A binder for this site had to cover exposed hydrophobic side chains on a set of strands and a neighboring helix while accommodating the charged residues around them. The target was a HicB-like antitoxin domain-containing protein from Candidatus Taylorbacteria.

Target sequence: MNDKILKKYRNLLPARVTVVTRKTKMGFIAEVKEFAYCFTQGRSFGELVEMLNDAIFTYLDIPEKYRGRLGIYLPEKAVSEFNRARTQEAFLELVKKPNISKSIFSRVSLVPA

The starting design was a 76-residue minibinder: MKYSIKVKEGVNIEDLISFLKKQESVEVLSQESDKEVRIETPLNMRDLGFLLMEFPMEMGIGGAFFEYFKVKQINN

Structure prediction before any mutation:
């Protein structure tokens, strides 16, 4: 992977985004306030976080092959729990909890094991 | 308020119109083409965005708003 190209894309990504989430009977819909018309959806909060990250990277036209190295947007509260837990299963449990109001998502670098 | 909703590739406009007709807050005014429908609604752009996202959820397809729709407010 060319470090120059990766740094270019990393510089396009905001460190934080503001997310408004509404619960529906089918699941959740989220808006990224910093991006025009950036809405996404998921049937669970965990799926919503996955789709939110996909929406952000797609909005910024970031190629799929670099996304695994650019980190992941998580609610700031879940970031603290994620860092302590250190496992994929603990991460999935943290993002299951509903966030029905405005929240801040911070981009977190996933450090390879 | 009046809006033009244009659909992206892969979105069936007839399914969208069917969805819109079920919404009490939305009146379908006309279909301008196989890719564009005009509506009237009291919803602002943000609330319309939240409503429109329920369509791909009901159809079981994933993705973000800008992969399905381009919406403009129409002023006379």
């Amino acid at each position: 992977m060319n470090d120059k190209i990766l740094k270019k894309y990393r510089n396009l990504l905001p460190a934080r985004v503001t997310v408004v989430t509404r619960k529906t009977k089918m699941g959740f819909i989220a808006e990224v306030k910093e991006f025009a018309y950036c809405f996404t959806q998921g049937r669970s909060f965990g799926e919503l976080v996955e789709m939110l990250n996909d929406a952000i990277f797609t909005y910024l036209d970031i190629p799929e092959k670099y996304r695994g190295r650019l980190g992941i947007y998580l609610p700031e509260k879940a970031v603290s729990e994620f860092n302590r837990a250190r496992t994929q299963e603990a991460f999935l449990e943290l993002v299951k909890k509903p966030n029905i109001s405005k929240s801040i998502f911070s981009r977190v670098s996933l450090v390879p094991a | 308020m009046k809006y033009s909703i244009k659909v992206k590739e892969g979105v069936n406009i007839e399914d969208l119109i069917s969805f819109l007709k079920k919404q009490e807050s939305v009146e379908v005014l006309s279909q301008e083409s196989d890719k564009e429908v005009r509506i009237e609604t009291p919803l602002n752009m943000r609330d319309l965005g939240f409503l429109l996202m329920e369509f791909p959820m009901e159809m079981g397809i994933g993705g973000a708003f800008f992969e399905y729709f381009k919406v403009k407010q129409i002023n006379n």

Nothing was measured in a lab: every structure was predicted, and every outcome was a computed judgment of the interface. The binder's second helix lay across the target's strands, and the loop after it ran alongside target F39 and reached the helix bearing A55, T58 and Y59. Each candidate was built on the best design so far, the working design, and compared with it.

The first candidate carried A64S, at a binder loop alanine that rested against target A55. The modelled interface was essentially unchanged, and the mutation was not kept. The serine hydrogen-bonded to target T40 and the backbone of F39, but binder F66 lost its packing on Y59, so gains and losses may have cancelled.

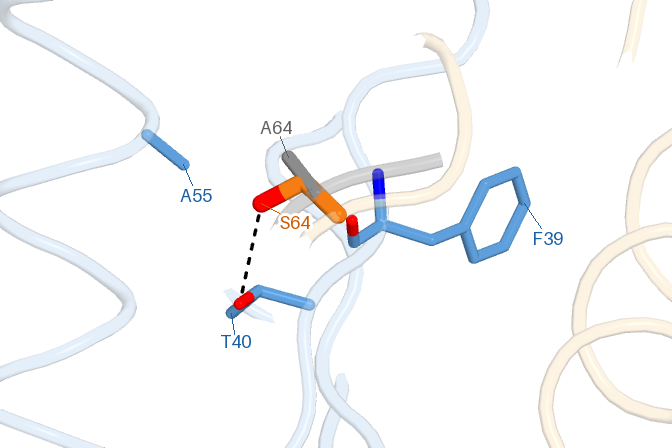
A64S beside target F39, T40 and A55, with the old side chain in gray, the new one in orange and target residues in blue. The close-ups each come from a single predicted structure, whose polar contacts are dashed; the text counts only contacts that most of the models share.

Next came R46F, E54V and M57S in the second helix. Binder R46 had packed on target V20 and formed a salt bridge with E31, E54 had grazed T24 and I29, and M57 had covered M26, G27, I29 and Q41. The calculation strongly disfavored the combination. No reliable bound arrangement emerged, and although removing both a salt bridge and methionine packing could have been costly, no single mutation could be blamed.

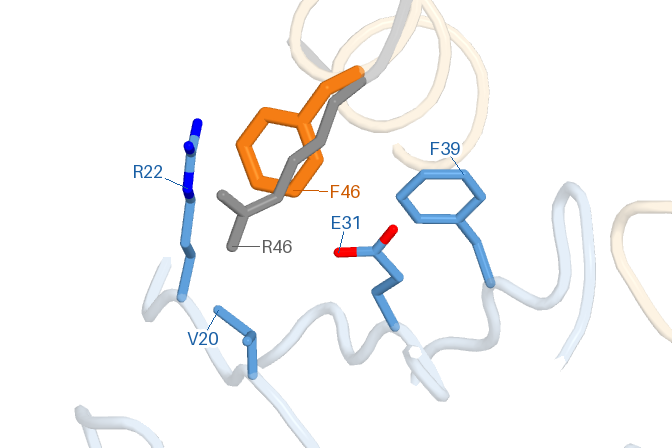
R46F near target V20, R22, E31 and F39, with the variant laid onto the earlier design's pose.

D47E and E54W altered the binder's salt bridge partner for target R22 and the glutamate that skimmed T24 and I29. This candidate underperformed badly in silico, and its position on the target was uncertain. The longer acid may have misplaced its charge, or the tryptophan may have crowded the interface edge.

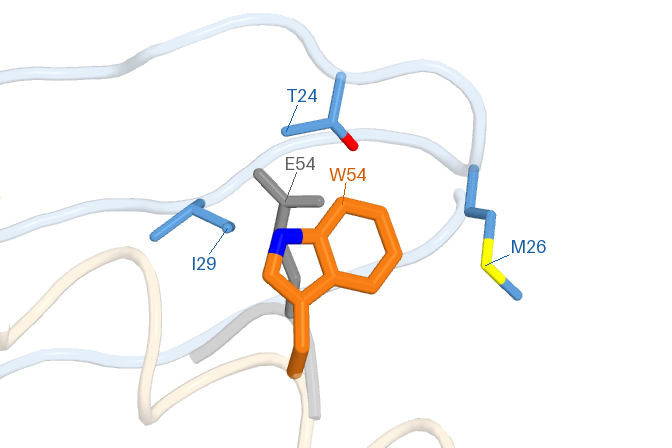
E54W near target T24, M26 and I29.

M45F replaced a second-helix methionine that lay against target Y37. The calculation had no real preference, so the methionine stayed. Phenylalanine packed on the same tyrosine, suggesting that an aromatic ring added little here.

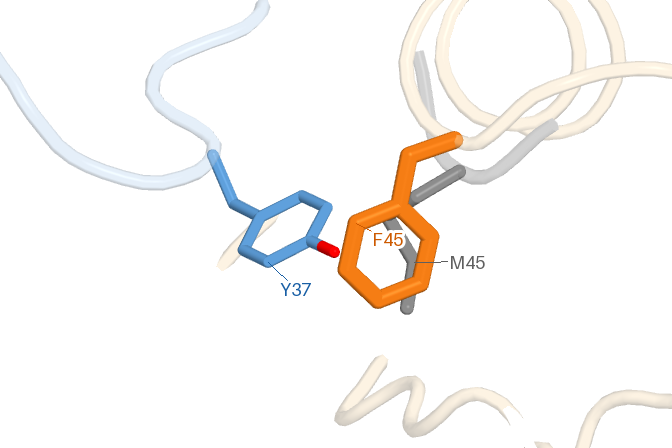
M45F beside target Y37.

R46S shortened the binder arginine that touched target V20 and paired with E31, close to the positive charge of K33. The modelled interface improved, and this became the working design. Serine kept a hydrogen bond to E31 without bringing a like charge near K33. Relief of that repulsion plausibly outweighed the lost salt bridge and packing.

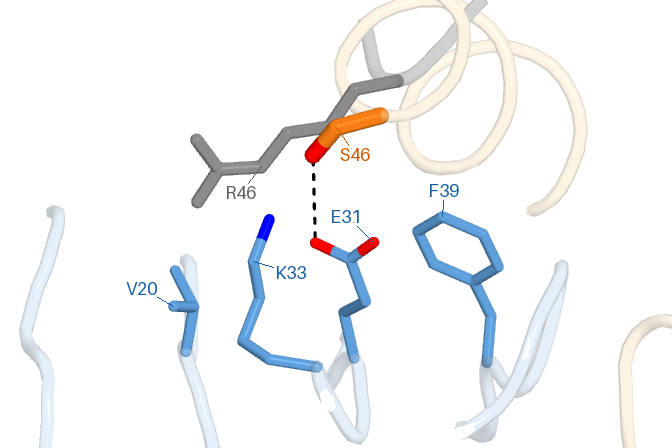
R46S among target V20, E31, K33 and F39.

F50I changed the middle of the binder's second helix, where phenylalanine contacted target V20, R22, I29, A30, E31 and F39. It was heavily disfavored by the calculation, which could not place the binder with confidence. A shorter, branched side chain probably could not span the patch that the flat ring had covered.

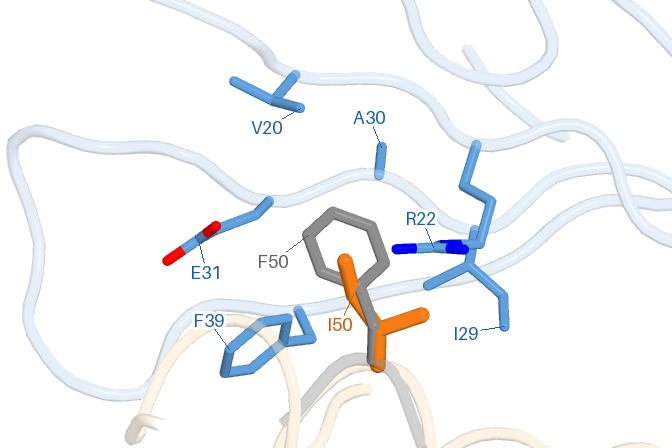
F50I among target V20, R22, I29, A30, E31 and F39.

Another candidate combined S46L, F50L and F66Y. Binder S46 had hydrogen-bonded to target E31, F50 had filled the strand patch, and F66 had rested on A55, T58 and Y59. The modelled interface deteriorated sharply, leaving no dependable pose. A polar contact and a ring had been removed and a hydroxyl added near a largely hydrophobic surface, and any of these could have contributed.

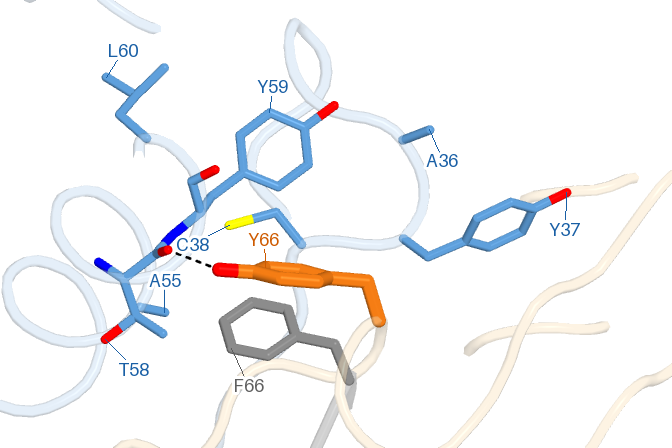
F66Y near target Y37, C38, A55, T58 and Y59.

G49M added a side chain where a binder helix glycine had only brushed target F39. It underperformed the working design in silico. The methionine packed on target Y37 and F39, and binder F66 gained contacts with Y37 and C38, but M45 lost its packing on Y37. The added bulk may have disturbed a close fit between helix and target.

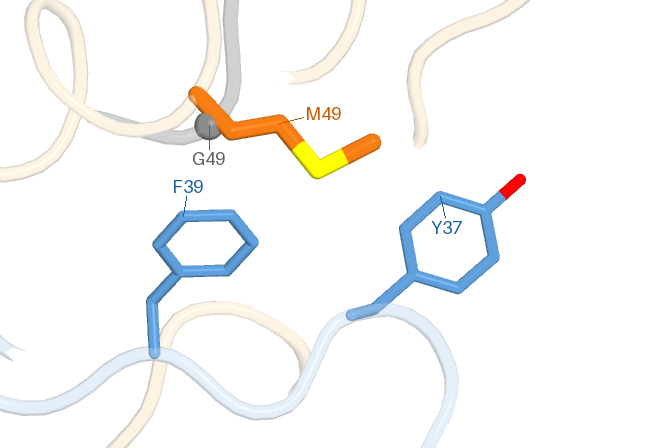
G49M beside target Y37 and F39.

M45L, A64E and F66I came together. In the working design, M45 lay on target Y37, A64 lightly touched F39, T40 and A55, and F66 packed on the target helix. The calculation disfavored this candidate by a wide margin. Leucine still met Y37, but the glutamate, while packing on A55, approached the like charge of target D54, and isoleucine lost the helix contacts and merely grazed Y37. Repulsion and lost packing were both plausible causes.

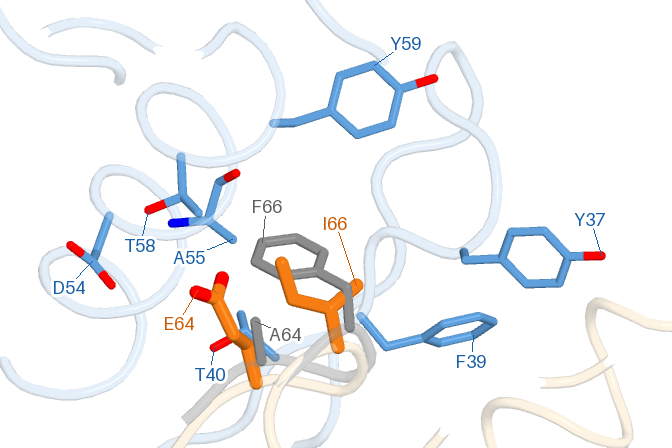
A64E and F66I near target Y37, F39, D54, A55, T58 and Y59.

A64D alone put an acid at the loop position that skimmed target F39, T40 and A55. The modelled interface deteriorated. Aspartate packed on T40 and A55, while binder F66 lost target T58 and picked up Y37 and C38. Since neutral serine had been tolerated, the likely cost was a charge pressed against a surface with no partner for it.

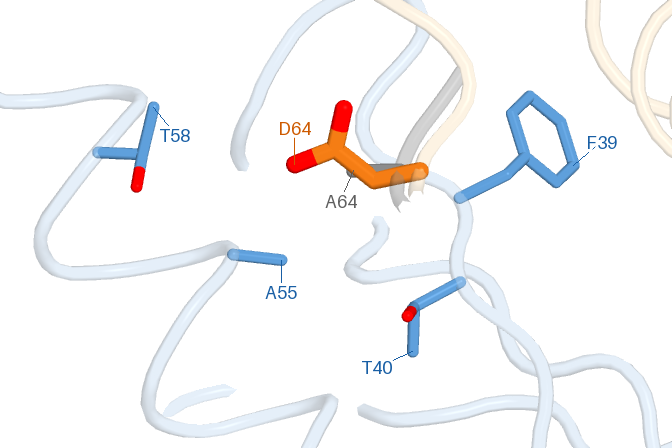
A64D near target F39, T40, A55 and T58.

F50Y and F65M changed the ring on the strand patch and a binder loop phenylalanine that packed on target Y37 and F39 and shared a backbone hydrogen bond with F39. The pair underperformed in silico. Methionine preserved those loop contacts, and the backbones of binder M45 and G49 gained hydrogen bonds to Y37. Tyrosine hydrogen-bonded to the backbone of target V20 but no longer packed on V20 or A30. Its hydroxyl may have shifted the ring, though neither mutation was tested alone.

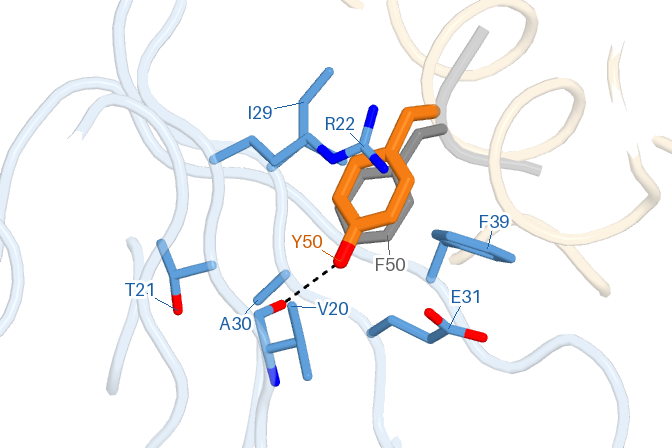
F50Y among target V20, R22, I29, A30, E31 and F39.

F50L was then tried by itself, replacing the ring that reached from target V20 and R22 across to F39. The modelled interface deteriorated severely. Leucine retained I29, A30 and F39 but lost V20, R22 and E31, and binder M57 slipped off I29. New contacts elsewhere, including a hydrogen bond from binder S46 to target K33, did not compensate. As with isoleucine, hydrophobicity without the ring's breadth seemed insufficient, and this mutation alone could have accounted for the earlier triple containing it.

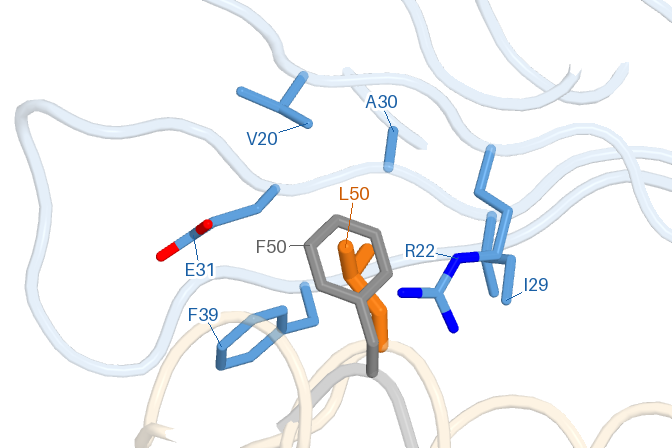
F50L among target V20, R22, I29, A30, E31 and F39.

D47W replaced the helix aspartate that formed a salt bridge with target R22. It fell far short of the working design in silico. Tryptophan made only glancing contact with the arginine, so a charge pair had apparently been given up for almost no packing.

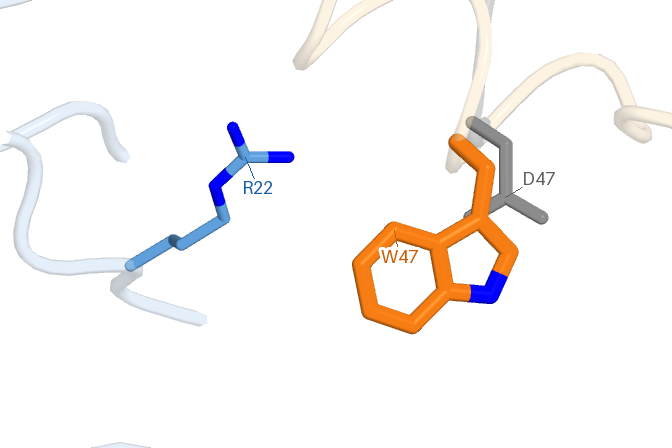
D47W beside target R22.

Y3H, M57K and V71M spanned three parts of the binder. Strand residues Y3 and V71 had respectively brushed and packed on target Y37, while helix residue M57 had covered M26, G27, I29 and Q41. The modelled interface held level, and the mutations were not kept. Histidine made no lasting contact, lysine traded the packing for a hydrogen bond to Q41, and M71 packed on Y37 and added a backbone hydrogen bond to it. The polar gains may have offset the lost hydrophobic cover.

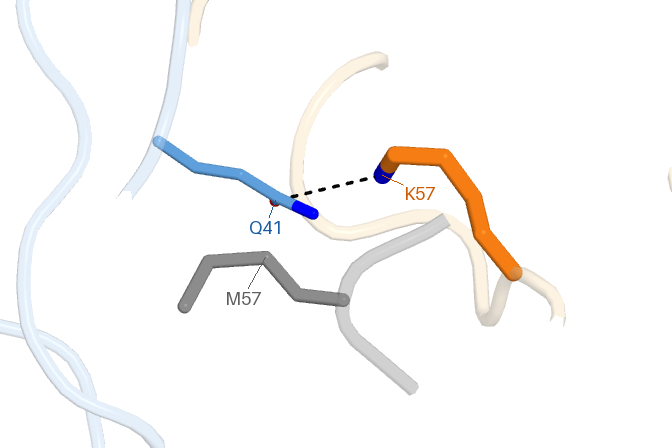
M57K beside target Q41, with the old binder laid onto the new pose.

K21R, S25T and F65L followed. Binder K21, in the first helix, and S25, in a loop, had no stable target contacts, whereas F65 lay on target Y37 and F39. This candidate was favored by the calculation and became the working design. R21 and T25 stayed clear of the target, and leucine kept the packing and the backbone bond to F39. The backbones of binder M45 and G49 gained hydrogen bonds to Y37, and F66 reached C38. The same gains had accompanied the disfavored F50Y and F65M pair, so they did not explain the result by themselves.

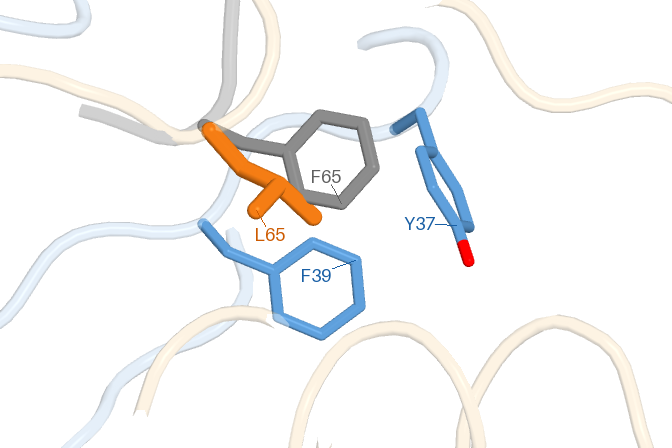
F65L beside target Y37 and F39.

M45A and P56M both fell in the second helix. M45 had packed on target Y37 and hydrogen-bonded to it through the backbone, while P56 had no persistent target contact. The candidate outperformed the working design in silico and replaced it. Alanine still packed on Y37, although the hydrogen bonds from positions 45 and 49 disappeared, and M56 just reached target Q41. Binder G63 gained a backbone hydrogen bond to Q41, and F66 gained packing on A55. Removing proline may have let the helix and following loop settle, but the two mutations were not separated.

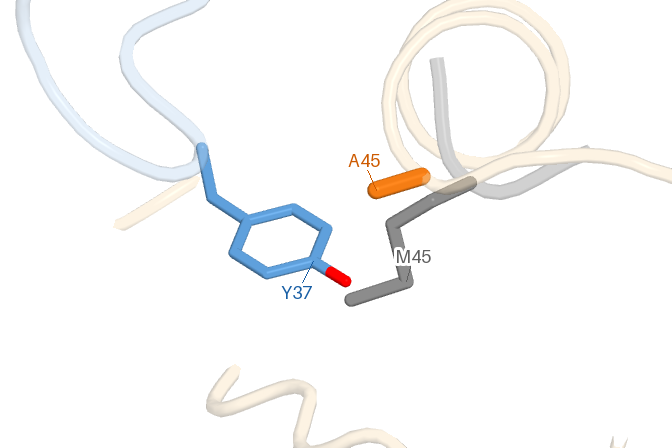
M45A beside target Y37.

That last candidate was the best overall, carrying K21R, S25T, M45A, R46S, P56M and F65L. Its interface was confidently predicted, and it far outperformed the starting design in silico.

Final sequence: MKYSIKVKEGVNIEDLISFLRKQETVEVLSQESDKEVRIETPLNASDLGFLLMEFMMEMGIGGALFEYFKVKQINN

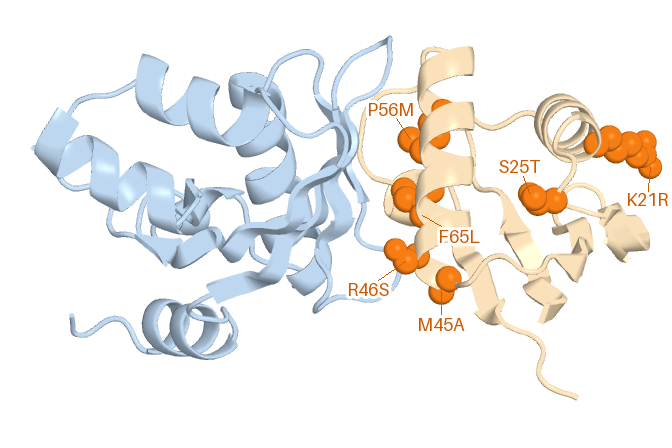
The final complex, with the target in pale blue, the binder in pale orange and side chains that differ from the start as orange spheres.

For this target, the predictions favored phenylalanine at binder position 50, spread over target V20, R22, I29, E31 and F39, and a small polar residue at 46 that could meet E31 without repelling K33. The best design also kept M53 and M57 on the strands, F66 against the target helix, and loop backbone hydrogen bonds to F39 and Q41, though none of these was tested alone. Hydrophobic side chains of varied size were accommodated at 45, and leucine served at 65. The predictions favored retaining aspartate at 47, glycine at 49 and a small neutral residue at 64. They argued against branched aliphatic residues at 50, tryptophan at 47, bulk at 49 and an acid at 64, near target A55 and D54.